Target, the bacterial conjugal transfer protein TraB (possibly a single domain of it): MANIDEQILRATKEIVVKFIEAGRISPSGFHETFKDIYHTVEYTTKESIRKSREEEPVEQASEEKPVKKKKKKN

Starting binder, a 117-residue nanobody: EVQLVESGGGLVQPGRSLTLSCAASGSISNIYDMGWYRQAPGKQRELVAAILFRNPSYADSVKGRFTISRDNAKNSIYLQMNSLRPEDTALYYCARENILTPEPDYWGQGTQVTVSS

A model of the two together, with the target as the first chain:
């Protein structure tokens, strides 16, 4: 299974392609728009994972703490 | 839910200008992609201009004449329409699109623009 950051990047690429095909991303705006979409997907995905771990019963309570460990991108 | 309210339509002579406004209200967390669409009688609704985050895009028929802009503090977008032509006559709709797809999930009620002598 690809790590979470690879999955976020793959999802971002798929979204970006859909917008390019629809004519919504100009060449001059590509870099900024890619980053904006990436950060939105990243935030949404990591928020969803943190929320799921908070809702797990009993034995998963201790996992609530590690949700923010993987900060590889700066 | 999101509510979109358009204003600024009217009757103008060819060659003149109009500015359309669209204010978004309601349960809004983030506005990523918003746009203007138009529908003339007997035609399909078509995209006129959209702004994805900070990236504007335009239909070929309006490029160079129309400019879309955004004011994030007011949750509003604008369409400056210059050098108007009779073929720009249409009901203009504001729309918000889901970031995951370039298809609108919310629509305003529309504002009429009529370009005629």
């Amino acid at each position: 299974m690809a790590n979470i950051d690879e999955q976020i990047l793959r999802a971002t690429k798929e979204i970006v392609v859909k917008f390019i095909e629809a004519g919504r991303i100009s060449p001059s705006g590509f870099h900024e728009t890619f980053k904006d979409i990436y950060h939105t997907v990243e935030y949404t995905t990591k928020e969803s994972i943190r929320k799921s771990r908070e809702e797990e019963p009993v034995e998963q309570a201790s996992e609530e703490k590690p949700v923010k460990k993987k900060k590889k991108k700066n | 839910e999101v509510q979109l309210v358009e204003s600024g339509g009217g009757l103008v002579q060819p060659g003149r200008s109009l500015t359309l406004s669209c204010a978004a209200s309601g349960s809004i967390s983030n506005i990523y992609d918003m746009g203007w669409y138009r529908q003339a009688p007997g035609k399909q609704r078509e995209l006129v201009a959209a702004i994805l985050f900070r990236n504007p895009s335009y239909a070929d028929s309006v490029k160079g004449r129309f400019t879309i802009s955004r004011d994030n503090a007011k949750n509003s977008i604008y369409l400056q329409m210059n050098s108007l032509r009779p073929e720009d006559t249409a009901l203009y709709y504001c729309a918000r699109e889901n970031i995951l797809t370039p298809e609108p999930d919310y629509w305003g009620q529309g504002t009429q623009v009529t370009v005629s002598s």

The site on TraB combines a largely hydrophobic helical surface, including Ile15, Phe19, Ile37 and Val41, with a loop carrying Arg24, Ile25 and Ser26. The acidic Glu32 and Asp36 also belong to it. In the starting binder, Leu52 of CDR2 lies against target Phe19, Ile25 and Thr33, while Asp33 of CDR1 and Glu97 of CDR3 form salt bridges with target Arg24. Numbering is sequential along each chain and follows no antibody scheme. All structures and outcomes described here are computed, not measured.

## Step 1: Leu52 to Met

Mutating binder Leu52 to Met gives a large decline in predicted binding. The leucine rests against target Phe19, Ile25 and Thr33, whereas the methionine variant cannot be placed reliably. A longer, unbranched side chain may fit this patch poorly. The starting design remains the reference, the best design so far, on which the next step builds.

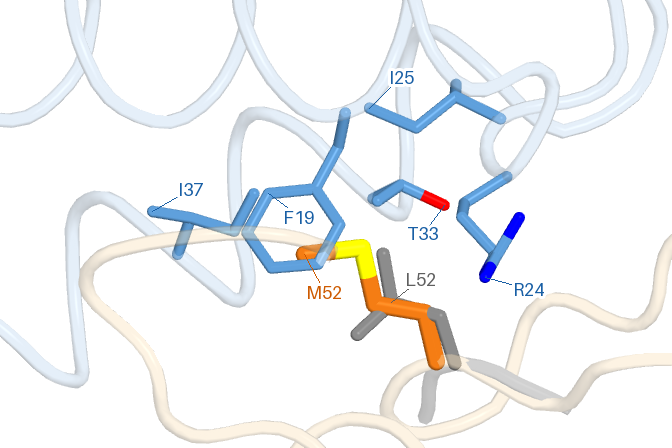
Binder Leu52 to Met, with the old side chain gray, the new one orange and target residues, including Phe19, Ile25 and Thr33, blue. In every panel, a dashed line is a polar contact in that particular model; the text counts only contacts that most of the models share.

## Step 2: Asp33 to Asn, Pro102 to Thr

If binder Asp33 to Asn and Pro102 to Thr are introduced, the predicted verdict is improvement. Asn33 replaces the salt bridge to target Arg24 with a hydrogen bond and adds contact with Phe19. In CDR3, Pro102 touches target Lys18, Phe19, Ala22 and Arg24, of which Thr102 retains only Phe19. Nearby, binder Ile99 and Leu100 now reach target Ile37 and Val41, respectively.

The gain may come from CDR3 settling onto the hydrophobic surface, although neither mutation can be credited alone. This variant becomes the reference.

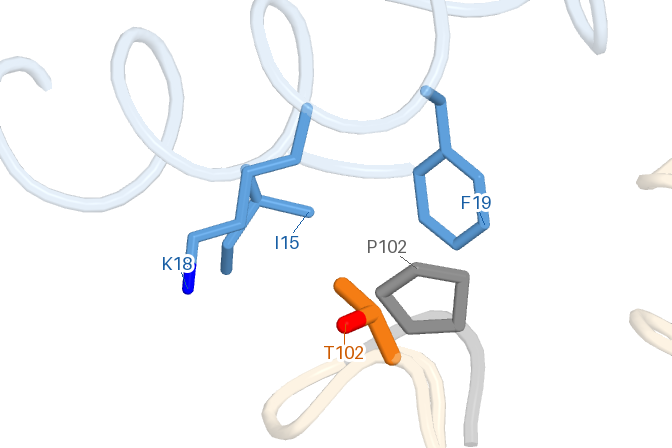
Binder Pro102 to Thr beside target Ile15, Lys18 and Phe19, with the old binder laid onto the new pose.

## Step 3: Asn33 to Asp, Ile51 to Tyr, Asn55 to His

Together, binder Asn33 to Asp, Ile51 to Tyr and Asn55 to His amount to a roughly neutral change in predicted binding. Position 33 loses its hold on target Phe19 and Arg24, while the previously unengaged position 51 gains a backbone hydrogen bond to Arg24. His55 exchanges contacts with target Ile25, Ser26 and Thr33 for a hydrogen bond to Glu32. Gains and losses may cancel, and the reference is unchanged.

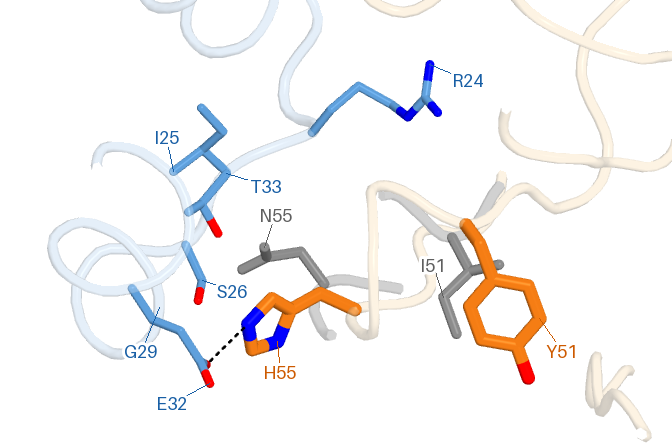
Binder Asn55 to His and Ile51 to Tyr near target Arg24, Ser26, Glu32 and Thr33.

## Step 4: Glu97 to Phe

There is reason to expect that binder Glu97 to Phe makes binding much weaker. Phenylalanine cannot reproduce the glutamate's salt bridge to target Arg24, which may matter in this reference, but no dependable pose is available to confirm the cause. The mutation is not kept.

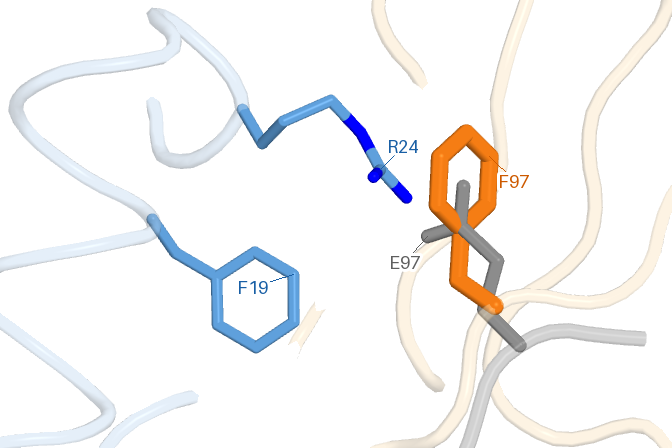
Binder Glu97 to Phe beside target Phe19 and Arg24.

## Step 5: Leu52 to Met, Phe53 to Asn, Thr102 to Met

Introducing binder Leu52 to Met, Phe53 to Asn and Thr102 to Met produces a steep fall in predicted binding. In the reference, these residues collectively cover target Phe19, Ile25, Thr33 and Asp36; the variant's placement is uncertain. Met52, already unfavorable in step 1, could account for the fall, so the other mutations cannot be judged. The reference stands.

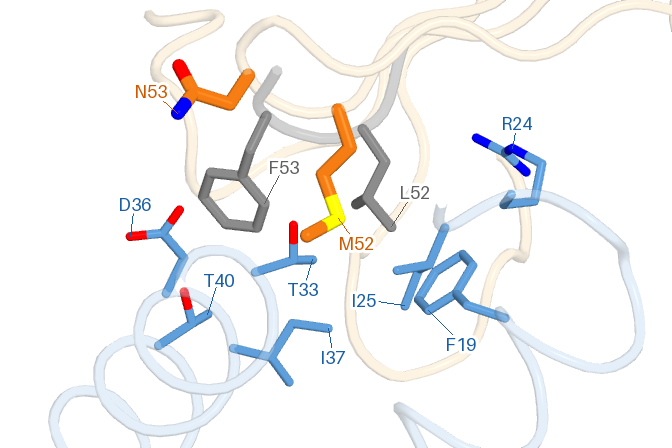
Binder Leu52 to Met and Phe53 to Asn, laid onto the earlier pose, near target Phe19, Ile25, Asp36 and Ile37.

## Step 6: Pro104 to Ile

With binder Pro104 to Ile, the computed verdict is improved binding. Neither residue at this CDR3 position makes a lasting contact with TraB, so direct contacts do not explain the result. Removing the proline's backbone constraint might let the loop sit differently. The variant becomes the reference, carrying Asn33, Thr102 and Ile104.

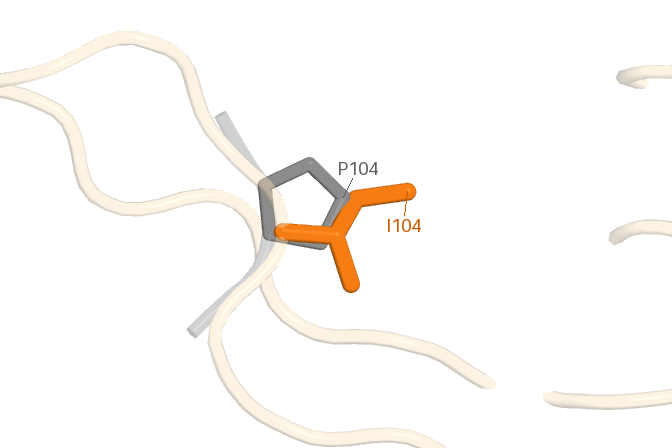
Binder Pro104 to Ile, with no target residue close enough to be drawn.

## Step 7: Asn55 to Met, Thr102 to Tyr

Binder Asn55 to Met with Thr102 to Tyr amounts to a major predicted setback. Asn55 hydrogen-bonds to target Ser26 and Thr33, and Thr102 lies against target Phe19. Methionine lacks the asparagine's polar amide and tyrosine adds considerable bulk. Either could be responsible, as the variant has no trustworthy pose to inspect. Both are discarded.

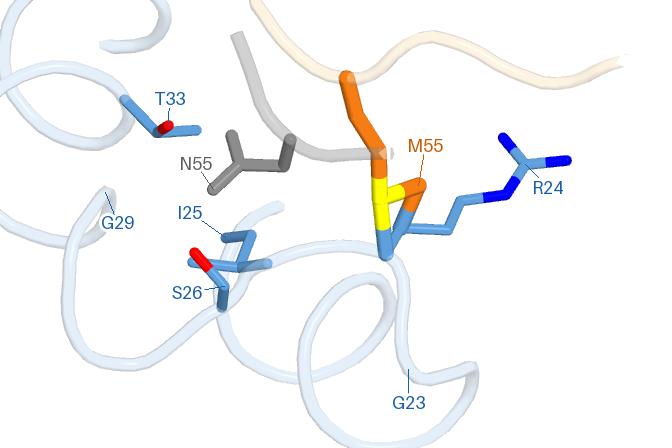
Binder Asn55 to Met near target Ile25, Ser26 and Thr33.

## Step 8: Glu97 to Phe with Ile104 present

Binder Glu97 to Phe, now made alongside Ile104, is expected to make binding much weaker. Glu97 touches target Phe19 and pairs with the charge of Arg24, whereas the ring only leans on Arg24. Binder Asn55 also loses target Ile25 and its hydrogen bond to the Ser26 backbone. With this CDR2 sequence, the ring appears to disturb the grip on the target loop. The reference is retained.

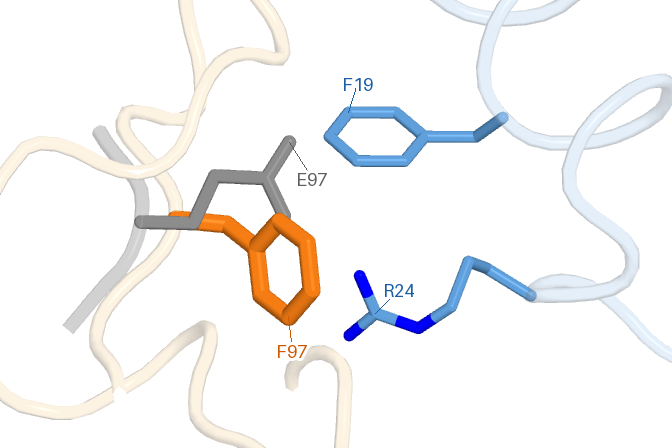
Binder Glu97 to Phe with target Phe19 and Arg24.

## Step 9: Tyr32 to Lys, Arg54 to Ser, Asn55 to Asp

Introducing binder Tyr32 to Lys, Arg54 to Ser and Asn55 to Asp gives a decline in predicted binding. Position 32 has no persistent contact before or after. Ser54 loses the salt bridge that Arg54 makes, in this reference, with target Glu32. Asp55 still engages target Ile25 and Ser26 but no longer bonds to Thr33. A more negative CDR2 may be unwelcome beside target Glu32 and Asp36. None of the mutations is kept.

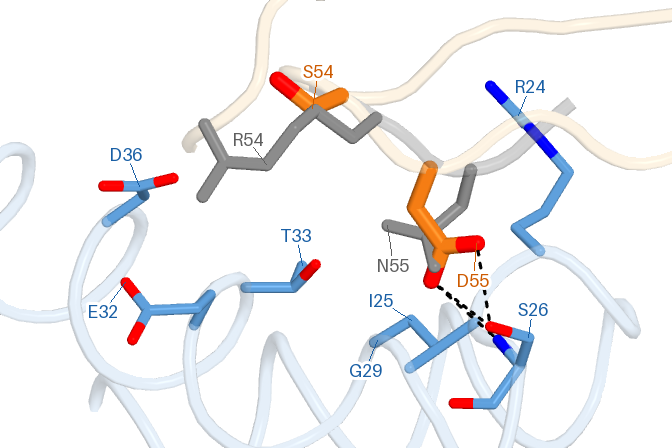
Binder Asn55 to Asp and Arg54 to Ser near target Ser26, Glu32, Thr33 and Asp36.

## Step 10: Asn33 to Tyr, Glu97 to Tyr

If binder Asn33 to Tyr and Glu97 to Tyr are introduced, the predicted verdict is severe impairment. Tyr33 preserves contact with target Phe19 and a hydrogen bond to Arg24. Tyr97, however, disengages from both, so the salt bridge is lost with nothing at that position to replace it. This is a plausible cause, though it is not isolated. The reference does not change.

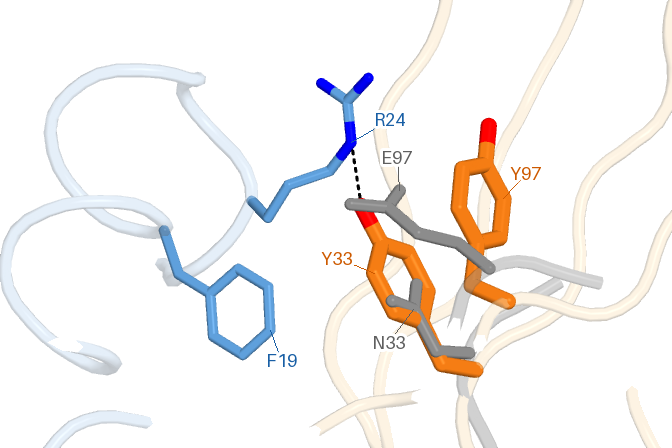
Binder Asn33 to Tyr and Glu97 to Tyr beside target Phe19 and Arg24.

## Step 11: Leu52 to Val

Binder Leu52 to Val is a large setback for predicted binding. Valine is hydrophobic but shorter, and in this setting it may fail to span target Phe19, Ile25 and Thr33 as leucine does. The modelled complex is too uncertain to show this. Leu52 stays in the reference.

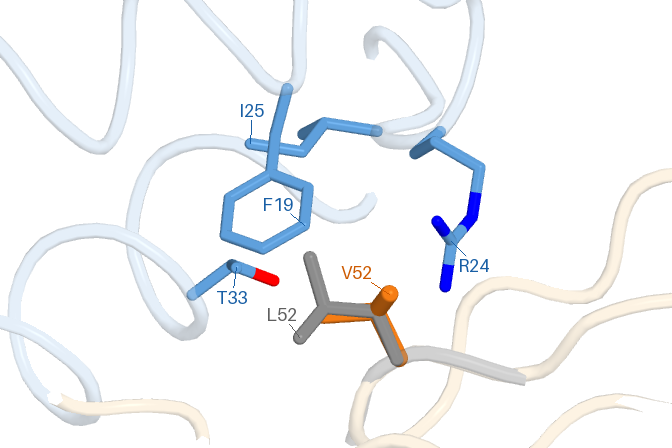
Binder Leu52 to Val, laid onto the earlier pose, with target Phe19, Arg24, Ile25 and Thr33.

## Step 12: Arg54 to Ser

There is reason to expect that binder Arg54 to Ser makes binding neither appreciably stronger nor weaker. The salt bridge to target Glu32 disappears and serine finds no stable partner, suggesting that the bridge contributes little. The decline in step 9 therefore probably involves the other mutations, alone or in combination with this one. The reference keeps Arg54.

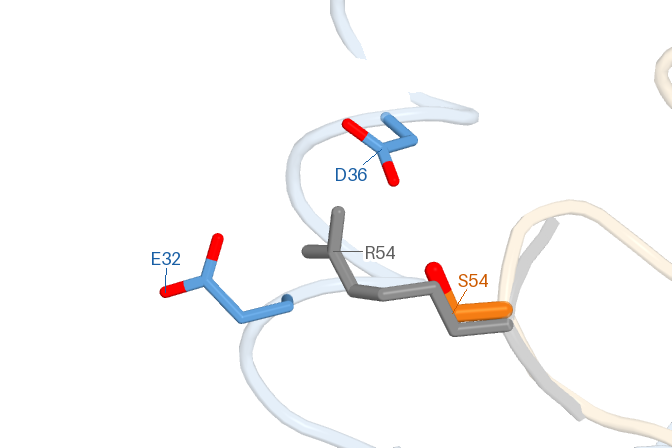
Binder Arg54 to Ser near target Glu32 and Asp36.

## Step 13: Asn98 to Tyr, Ile99 to Glu

Mutating binder Asn98 to Tyr and Ile99 to Glu brings a sharp drop in predicted binding. Asn98 only grazes target Asn74, Ile99 sits on target Ile37, and neither replacement holds a contact. Binder Leu100 also leaves target Val41 and Thr44 for Ile15. A charge facing this hydrophobic surface is the likelier problem, but the mutations are not tested separately. Neither is carried forward.

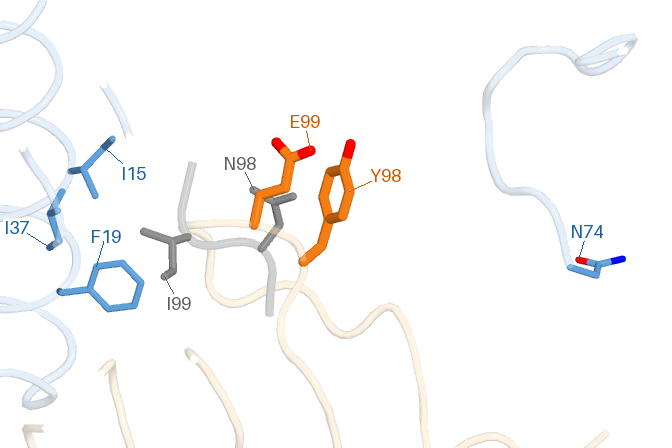
Binder Ile99 to Glu and Asn98 to Tyr with target Ile15, Phe19, Ile37 and Asn74.

## Step 14: Leu52 to Val, Pro56 to Ile, Glu97 to Phe

When binder Leu52 to Val, Pro56 to Ile and Glu97 to Phe are combined, the computed verdict is improvement. The pose shifts. Val52 keeps target Phe19 and Ile25 and exchanges Thr33 for Arg24, while Phe97 lies against target Phe19 and Arg24 without the former salt bridge. Ile56 just brushes target Ser26, where the proline had no regular contact. Binder Asn33 releases target Phe19 and Arg24, and framework Leu47 meets target Gly23 and Arg24.

The target arginine is thus held more by packing than by charge. Val52 and Phe97 are each strongly unfavorable alone, so their effects depend on context. The smaller valine may accommodate the ring, or removing Pro56 may let CDR2 adjust. All three mutations enter the reference.

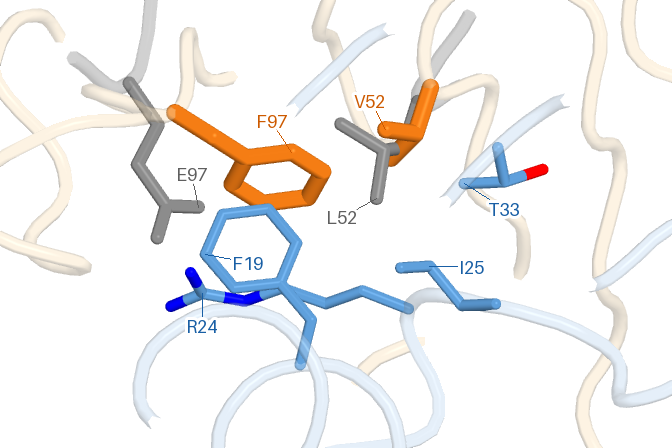
Binder Leu52 to Val and Glu97 to Phe with target Phe19, Arg24, Ile25 and Thr33.

## Step 15: Ser57 to Phe

Binder Ser57 to Phe represents a severe predicted setback. This CDR2 serine hydrogen-bonds to the backbone of target Gly23 and fits against Ile25 and Ser26. A phenyl ring lacks the hydroxyl and probably crowds the loop, although no reliable pose emerges. The serine is retained.

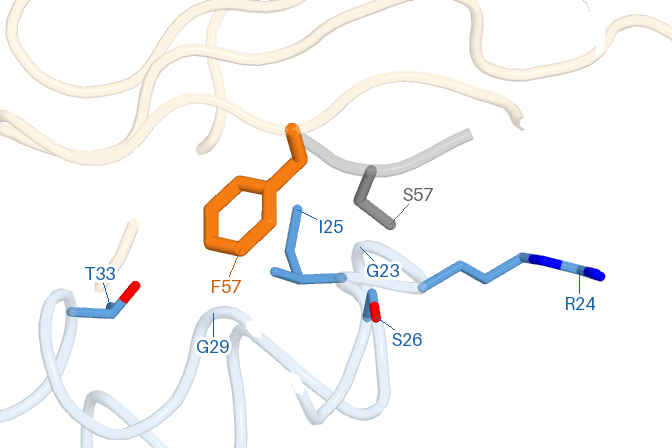
Binder Ser57 to Phe near target Gly23, Arg24, Ile25 and Ser26.

## Step 16: Phe97 to Glu, Thr102 to Pro

Binder Phe97 to Glu and Thr102 to Pro, both reversions, are expected to weaken binding greatly. The variant cannot be positioned with confidence. It lacks the ring that covers target Phe19 and Arg24, as well as the threonine that now touches target Ile15, Lys18 and Phe19 and bonds to Arg24 through its own backbone. The starting residues, at least as a pair, seem unsuited to the shifted interface. The reference stands.

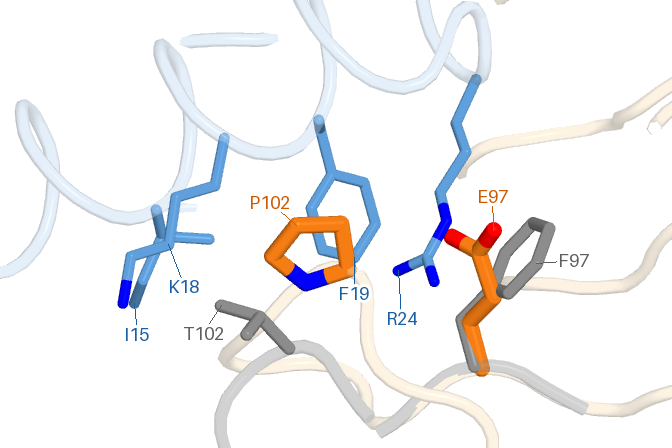
Binder Thr102 to Pro and Phe97 to Glu, laid onto the earlier pose, with target Ile15, Lys18, Phe19 and Arg24.

## Step 17: Ile56 to Tyr, Phe97 to His

Introducing binder Ile56 to Tyr and Phe97 to His gives a large loss of predicted binding. Histidine is smaller and more polar than phenylalanine and may cover target Phe19 and Arg24 less well, while tyrosine adds bulk near target Ser26. No dependable pose is obtained, and the two effects cannot be separated. Neither mutation is kept.

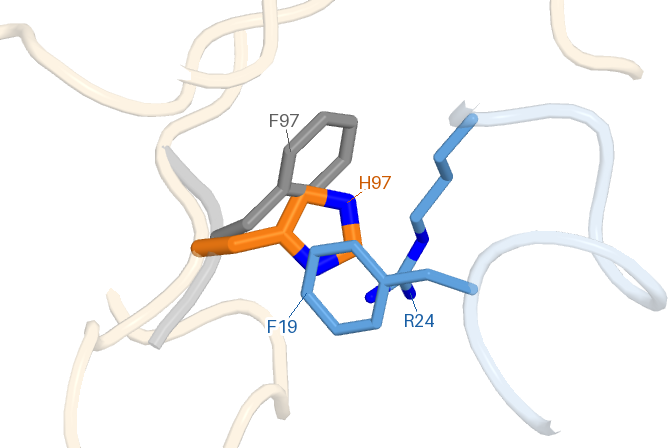
Binder Phe97 to His, laid onto the earlier pose, beside target Phe19 and Arg24.

## The final design and what the predictions favor

The best design overall is the reference from step 14: EVQLVESGGGLVQPGRSLTLSCAASGSISNIYNMGWYRQAPGKQRELVAAIVFRNISYADSVKGRFTISRDNAKNSIYLQMNSLRPEDTALYYCARFNILTTEIDYWGQGTQVTVSS

It carries Asp33 to Asn, Leu52 to Val, Pro56 to Ile, Glu97 to Phe, Pro102 to Thr and Pro104 to Ile. Its predicted binding is far better than that of the start, and its interface is modelled with confidence.

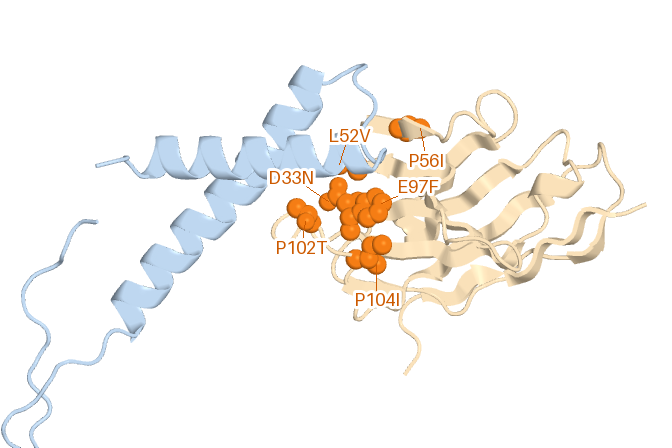
The final complex, with the target pale blue, the binder pale orange and side chains that differ from the start as orange spheres.

The predictions favor a binder that surrounds target Phe19 and Arg24. Binder Leu52 with Glu97 does so using a salt bridge, but the hydrophobic set of Val52, Ile56 and Phe97 does better when introduced together. In CDR3, the favored design places nonpolar Ile99 and Leu100 on the helical surface around target Ile37 and Val41, with a compact threonine at 102 and isoleucine in place of proline at 104. Along the target loop from Gly23 to Ser28, it uses small hydrogen-bonding side chains, binder Asn55 and Ser57. Binder Phe53 covers target Asp36 and Ile37, while the charge of binder Arg54 appears dispensable where tested alone.

The predictions disfavor methionine at binder position 52, a bulky ring at 57, and either Val52 or Phe97 introduced by itself. Less certainly, because the evidence comes from combined mutations, they also disfavor a negative charge at 99, methionine or aspartate at 55, tyrosine or histidine at 97, and large side chains at 102.